The binder covered a patch of strands and loops on the target, a bacterial carboxyltransferase domain-containing protein, where aromatic and other nonpolar side chains lay among charged ones. All structures and binding outcomes described here were computed rather than measured.

The target sequence was: MIAEEAHTLGMRAERLGERALILRDLPIAPHVAADALMEVAGVQEAVASYETVGVYFYDRVRSVQEVTSTLSDALSLVQTVDEGGVLRTIPVCYEFGEDLRATAEQLDLPEDEVISVHLSVEYLCFAVGFAPGFGYLGYLPEAIAGVGRLDTPRTRVEPGSVAITGRQTAVYPQATPGGWRMIGRTPLTMVDVEDDYFPLSAGDRVRFTRIDAREFERLRGERL

The starting binder, a 64-residue minibinder, was: MRRVEDFELRQSGDRYYLRARNNRNSTWVEITEEDYEAVASGELDGQETFELYVERLMELYDRR

Predicted structure:
Amino acid sequence: MIAEEAHTLGMRAERLGERALILRDLPIAPHVAADALMEVAGVQEAVASYETVGVYFYDRVRSVQEVTSTLSDALSLVQTVDEGGVLRTIPVCYEFGEDLRATAEQLDLPEDEVISVHLSVEYLCFAVGFAPGFGYLGYLPEAIAGVGRLDTPRTRVEPGSVAITGRQTAVYPQATPGGWRMIGRTPLTMVDVEDDYFPLSAGDRVRFTRIDAREFERLRGERL
Amino acid sequence: MRRVEDFELRQSGDRYYLRARNNRNSTWVEITEEDYEAVASGELDGQETFELYVERLMELYDRR
């Protein structure tokens, strides 16, 4: 069965059975959209995923196009104050990257080139999970996307560790076990569960900047 | 240690979802019914399953 699709103002919808749609290319962050769509008449449930929202209705969806337009109109009314897609700048000291040399050797690149490439793009936060405040960021440029996890994971990765694996990079917000390649460390506090501080969200953009050890100590414990 | 209680599972209609049991910023990823049941029973590790589906999402995003 070929799924029905609809497009409204850039947002796409695909039918999922008789009473559900999946929305893509949303105009606002998926979790914000899901919250707003819960207020739309006839919506039983709206669930945000990585870049989509699944919308389940009490009644059969008769026209994917008309329903999509209704949902798009509702989303266009959401006031956007710091919606998903906020640019975050994270300072990194690559002198503290325990795996930087080995990673550079495996990639057959100078360490400074691994650093330069890592700094060269804005990353998208595809998901938050694994541990509080951990954001899965991508995509590493191809030049440094060729290393996998460590053969033997560390039992403890330091808070703030900046790591890569495959096409992904991330900051470990808290001490946890981990097998990604540690190429640097940020001095910032990246999560505080007790204080309800979770600065990264899916949909945010991240850019890294390079700092030295002196600046690392100056910024230690500051927030994003 | 990763257990079922470290992750949340949710079914919405014919769709199945998984996220880390973090606070409000945790992302739901869509998974298959088979993997949903396997995570619920403890047969599959929630963290490994979540990360697999993040990688699949990234691959699908690339193909758009």

At the outset, the binder's loop from Asn22 to Thr27 lay along target residues Ala127 to Pro132 and reached Asp196, Phe198 and Leu200. Its second helix covered the target's Phe126, Tyr136 and Tyr139 and formed salt bridges to Arg149 and Arg167. Each variant was made from, and compared with, the working design, meaning the best binder up to that point.

Glu51Tyr and Glu55Lys, both in the second helix, together left predicted affinity about the same. Glu51 had hydrogen-bonded to target Tyr136 and paired with Arg149, whereas the tyrosine rested against both and against Trp180. Position 55 only grazed target Gln168 either way. In the shifted pose, binder Glu48 took over the Arg149 salt bridge, perhaps offsetting the loss. The starting binder remained the working design.

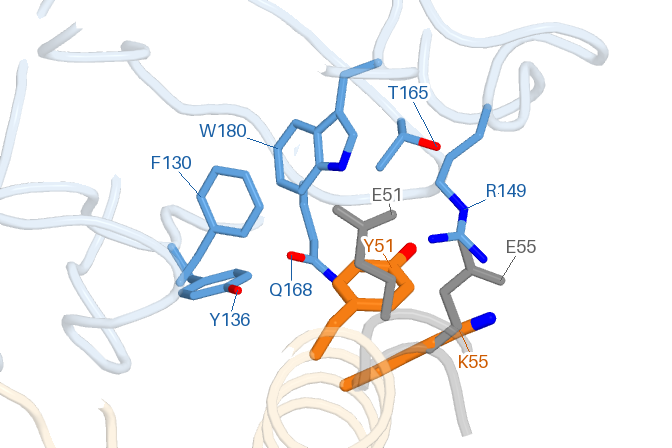
Glu51Tyr and Glu55Lys near target Tyr136, Arg149, Gln168 and Trp180, with old side chains in gray, new ones in orange and target residues in blue. The close-ups each come from a single predicted structure, whose polar contacts are dashed; some don't hold up in repeat predictions, and the text doesn't count them.

The variant carrying Ala20His in the second strand and Asn23Trp in the following loop outperformed the working design in silico. Alanine had touched only target Gly129; histidine also reached Phe130 and hydrogen-bonded to its backbone. Tryptophan gave up the asparagine's contact with target Phe198 and spread across Gly129 to Pro132, a largely nonpolar loop that plausibly suited a flat ring. Both swaps were carried forward.

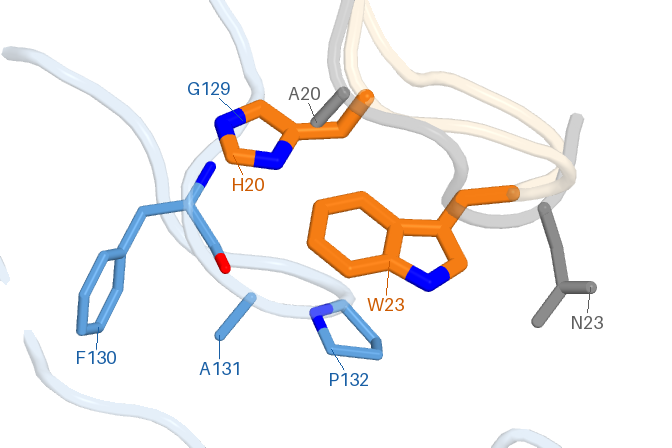
Asn23Trp and Ala20His beside target Gly129, Phe130, Ala131 and Pro132, with the old binder laid onto the new pose.

Arg15Glu, in the second strand, combined with Glu55Gln was predicted to weaken binding greatly. Binder Arg15 had sat near the like-charged Arg24 of the target, so reversing its charge might have seemed helpful, while Glu55 had been peripheral. The variant could not be placed reliably, and the earlier contacts did not explain why. It was set aside.

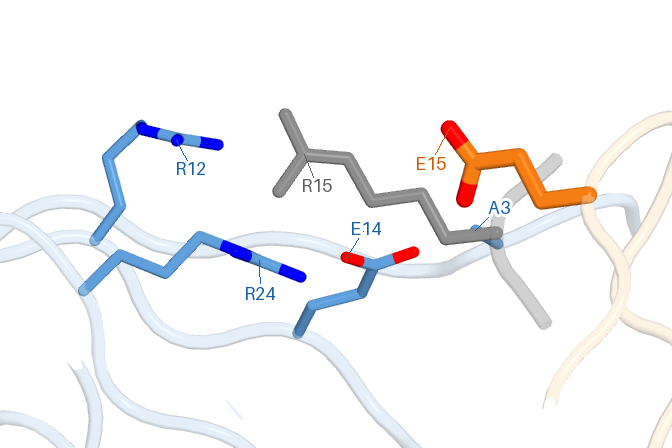
Arg15Glu with target Ala3, Arg12, Glu14 and Arg24.

With Ser12Tyr and Tyr17Asn, in the first and second strands, expected affinity was essentially unchanged. The old residues had only brushed target Leu16, with Tyr17 also near Ile22, and neither replacement made a lasting contact in the shifted pose. Little seemed to have been lost or gained, and the working design stood.

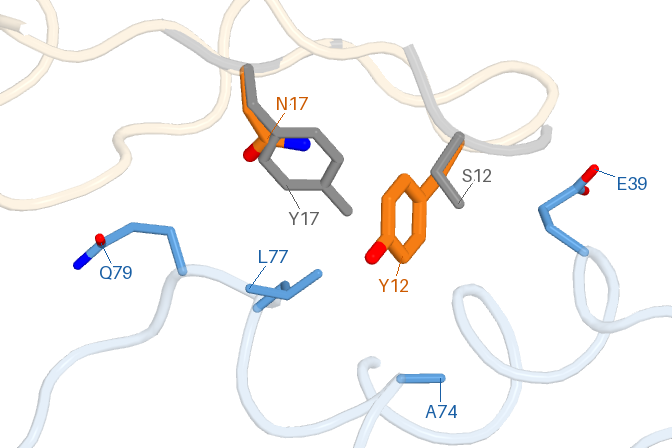
Ser12Tyr and Tyr17Asn with target Glu39, Ala74, Leu77 and Gln79, the old binder laid onto the new pose.

Phe50Glu and Tyr61Phe, in the second helix, together underperformed by a wide margin in silico and gave no dependable pose. Binder Phe50 had lain against target Gly129 and Tyr136, and Tyr61 against target Tyr50, Leu124, Phe126 and Tyr139. Putting a carboxylate into a nonpolar contact was the likelier cost, although the loss of the tyrosine hydroxyl was not tested separately. Neither swap was kept.

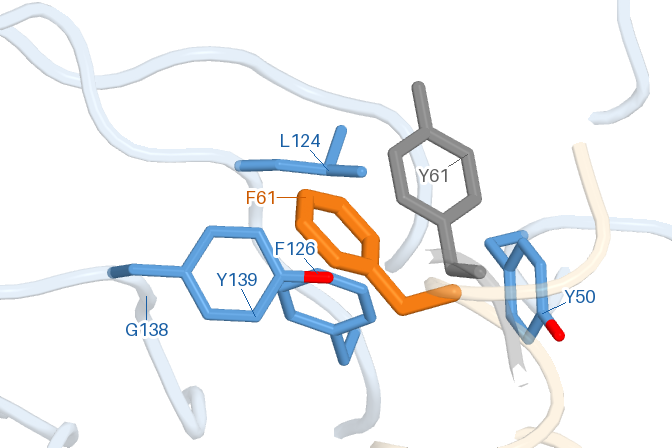
Tyr61Phe among target Tyr50, Leu124, Phe126 and Tyr139, with the variant laid onto the earlier design's pose.

His20Ser alone performed on a par with the working design in silico. Serine preserved the contact with target Gly129 and the hydrogen bond to the Phe130 backbone, but no longer leaned on Phe130, and the pose shifted. The histidine ring therefore appeared dispensable when a small polar residue could supply the bond. His20 stayed.

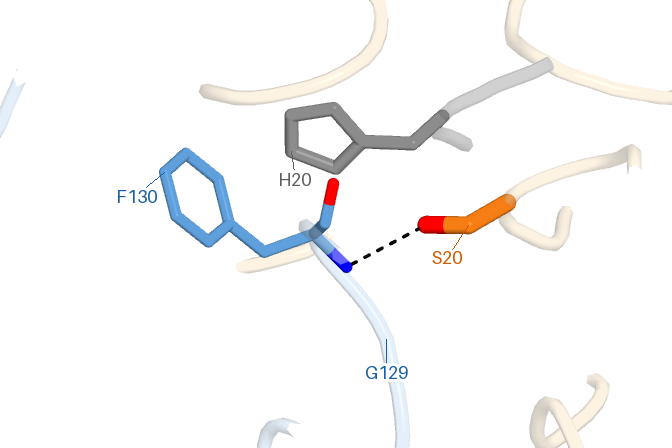
His20Ser next to target Gly129 and Phe130.

Arg19Leu, in the second strand, was expected to reduce affinity sharply, and the modelled pose became uncertain. The arginine had made no persistent contact with the target, so the interface offered no explanation; a role in the binder's own fold was possible. Arg19 was retained.

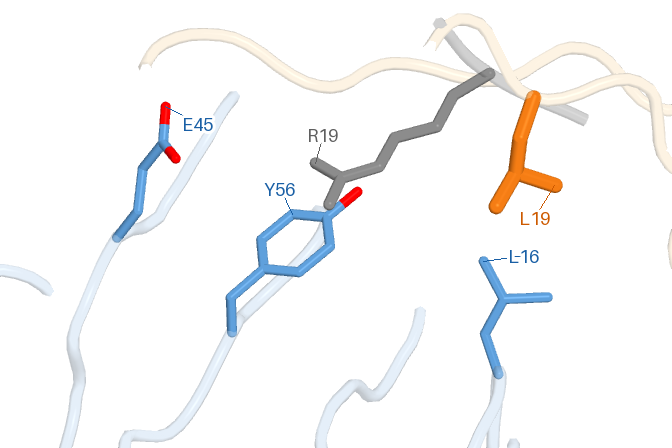
Arg19Leu with target Leu16, Glu45 and Tyr56.

The loop swap Thr27Asn was predicted to weaken binding substantially. Like threonine, asparagine touched target Ala127 and hydrogen-bonded to the Val128 backbone, including through its own main chain. The pose moved, however: binder Tyr61 left target Tyr139, while Met58 reached Tyr136 and Glu59 paired with Arg167. The local contacts did not account for the drop, though β-branched threonine may have better supported an extended backbone. The swap was discarded.

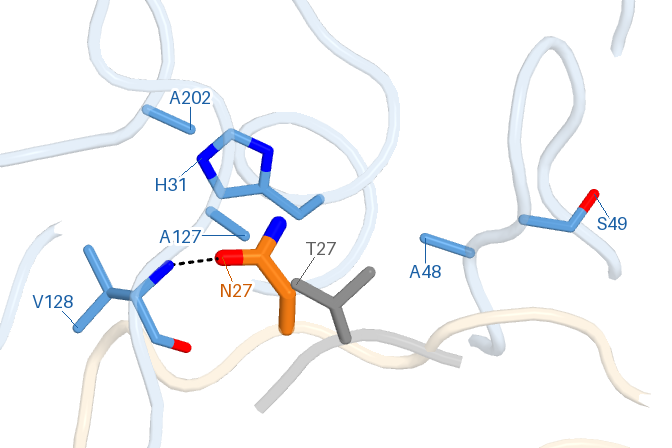
Thr27Asn near target Ala127, Val128 and Ala202.

Pairing Asn25Trp in the loop with Gln47Leu in the second helix was expected to reduce affinity. Tryptophan stayed on target Phe198 and reached Met38 and Glu45, but lost the asparagine's hydrogen bond to the Leu200 backbone. Leucine still touched target Phe130 but could not reproduce the glutamine's bond to Tyr136. The pose shifted, and new polar contacts elsewhere apparently did not compensate, so the working design was unchanged.

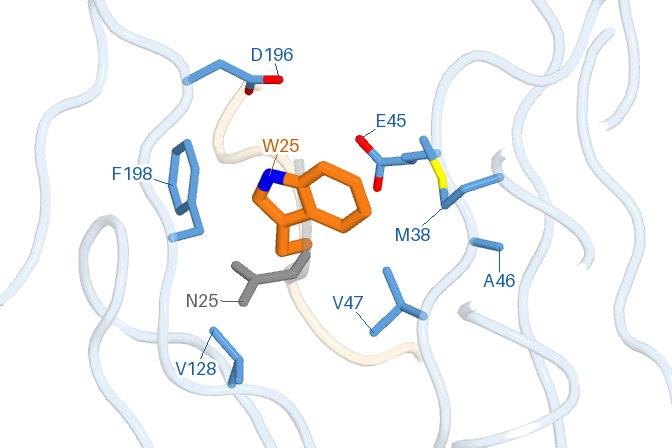
Asn25Trp among target Met38, Glu45, Asp196 and Phe198.

Trp28Lys, also in the loop, strongly underperformed in silico, with no credible placement on the target. Since the tryptophan had held no stable target contact, the contacts left this result unexplained. The large ring may have supported the binder's structure in a way that a flexible, charged lysine could not. Trp28 remained.

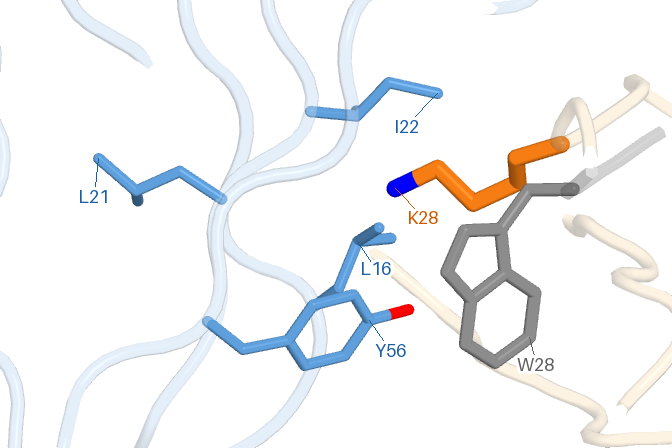
Trp28Lys with target Leu16, Leu21, Ile22 and Tyr56, the variant laid onto the earlier design's pose.

Gln47Met with Glu51Asn, both in the second helix, was predicted to weaken binding markedly. Methionine only skimmed target Phe130. Asparagine turned to Phe130 and its backbone, abandoning Tyr136 and the Arg149 salt bridge. Both positions thus lost their hydrogen bonds to target Tyr136, and binder Phe50 also left that ring as the pose shifted. Because Tyr51 had been tolerated while still touching Tyr136, disengagement from this residue was a more plausible cause than loss of the glutamate itself. The pair was dropped.

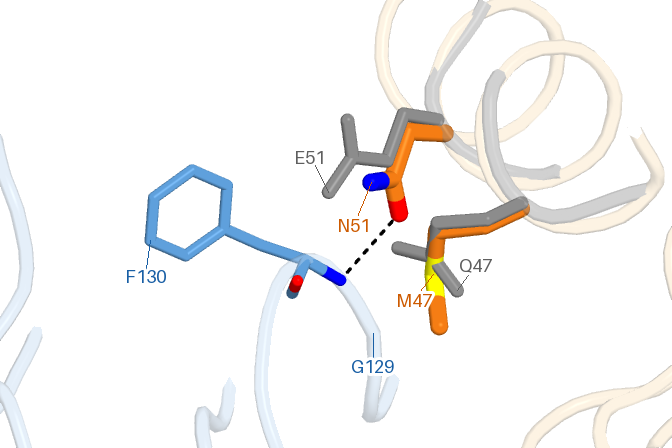
Glu51Asn and Gln47Met beside target Gly129 and Phe130, with the old binder laid onto the new pose.

Ser12Leu in the first strand and Val29Leu in the loop were jointly expected to enhance affinity. Leu12 lost the serine's faint contact with target Leu16 and found no regular partner, while Leu29 just reached target Ala127, where valine had made no steady contact. The pose shifted, but these sparse contacts did not explain the gain. This variant became the working design.

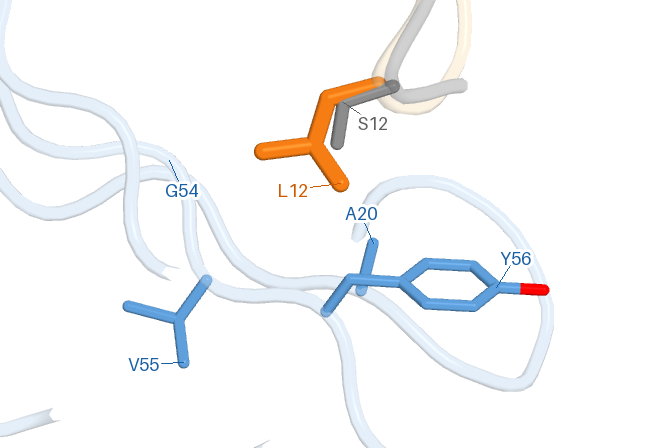
Ser12Leu with target Ala20, Gly54, Val55 and Tyr56, the old binder laid onto the new pose.

Leu57Pro and Glu59Arg, in the second helix, together underperformed heavily in silico. Proline lost the leucine's contact with target Phe126, and position 59 exchanged a glancing contact with target Arg167 for one with target Glu51. Binder Met58 also came away from Phe126 and Tyr139 in the altered pose. Proline lacks the backbone amide hydrogen that a helix needs, so distortion was a reasonable inference, though the arginine may have contributed. Neither was adopted.

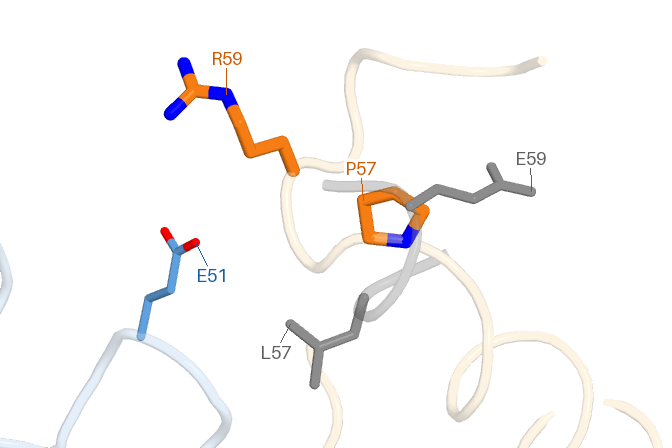
Leu57Pro and Glu59Arg with target Glu51, the old binder laid onto the new pose.

Asp62Glu, at the end of the same helix, was predicted to strengthen binding. Both acids lay against target Tyr139, made a backbone hydrogen bond with it and formed a salt bridge with Arg167. With the partners unchanged, the extra methylene may have eased the salt-bridge geometry, or glutamate may have suited the helix better. Glu62 entered the working design.

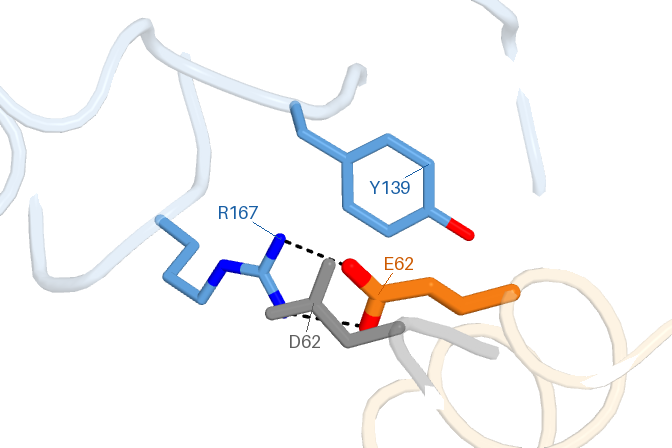
Asp62Glu beside target Tyr139 and Arg167.

The loop swaps Asn25Ala and Glu30Asn were expected to reduce affinity considerably. Alanine still touched target Phe198 but, like the earlier tryptophan, lacked the bond to the Leu200 backbone. In the shifted pose, Asn30 brushed target Ser76 and Leu77 as well as Gln79, which glutamate had grazed. The recurring loss pointed to Asn25, although it was never changed alone. Both swaps were left behind.

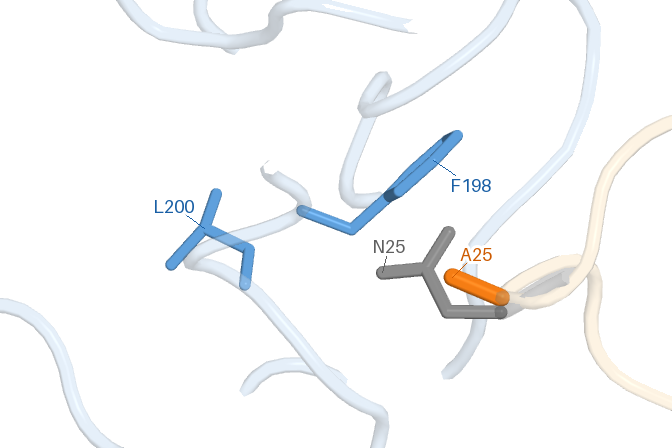
Asn25Ala near target Phe198 and Leu200, with the old binder laid onto the new pose.

Asp14Ser, in the turn between the strands, together with Trp23Phe outperformed the working design in silico. Aspartate had lacked a steady partner, whereas serine hydrogen-bonded to target Glu39, an acid that aspartate would tend to repel; binder Arg15 settled against Glu39 too. Phenylalanine kept the contacts that tryptophan had by then made with target Ala131, Pro132 and Phe198, and added Gly129. Either swap could have helped, and both were kept.

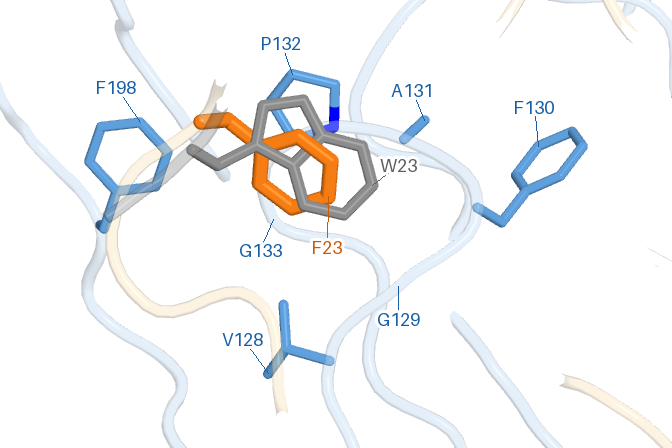
Trp23Phe among target Gly129, Phe130, Ala131, Pro132 and Phe198.

That variant was the best overall and was predicted, with a confidently modelled interface, to bind far more strongly than the starting binder. It carried Ser12Leu, Asp14Ser, Ala20His, Asn23Phe, Val29Leu and Asp62Glu. In this complex, binder Leu12 nestled among target Glu39, Val40, Ala74 and Leu77, while binder Arg10 and Arg64 paired with target Asp73 and Asp82, respectively.

Its sequence was: MRRVEDFELRQLGSRYYLRHRNFRNSTWLEITEEDYEAVASGELDGQETFELYVERLMELYERR

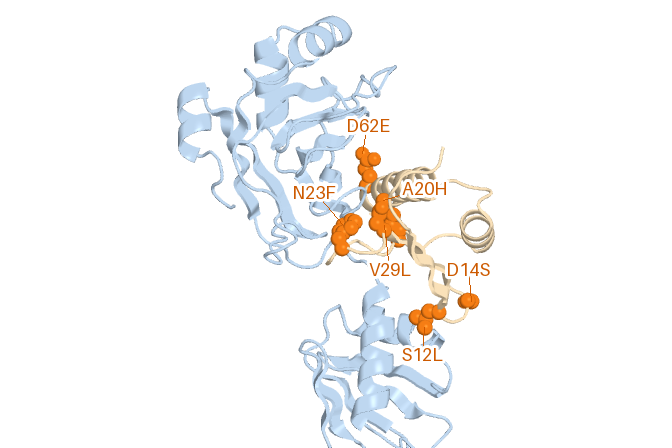
The whole final complex, with the target in pale blue, the binder in pale orange and side chains that differ from the start as orange spheres.

Taken together, the predictions favored a binder that combined bonds to the target's backbone with cover for its aromatic side chains. On the strand and loop, this meant a hydrogen-bonding residue at position 20 for target Phe130, an aromatic ring at 23 over Pro132, asparagine at 25 for Leu200 and threonine at 27 along Val128. On the helix, it meant nonpolar or aromatic residues at 50, 54, 57, 58 and 61 over target Phe126, Tyr136 and Tyr139, glutamine at 47 and glutamate or tyrosine at 51 to engage Tyr136, and glutamate at 62 opposite Arg167. Leucines at 12 and 29 and a small, neutral hydrogen-bonding residue at 14, facing target Glu39, accompanied further predicted gains.

The predictions disfavored variants that put charge at position 50, introduced proline into the helix or gave up the hydrogen bonds to target Tyr136 and Leu200 without keeping equivalent contacts, although this evidence came from paired swaps. Single swaps also argued against replacing binder Thr27, Arg19 or Trp28, even though the last two had shown no lasting target contact when tested.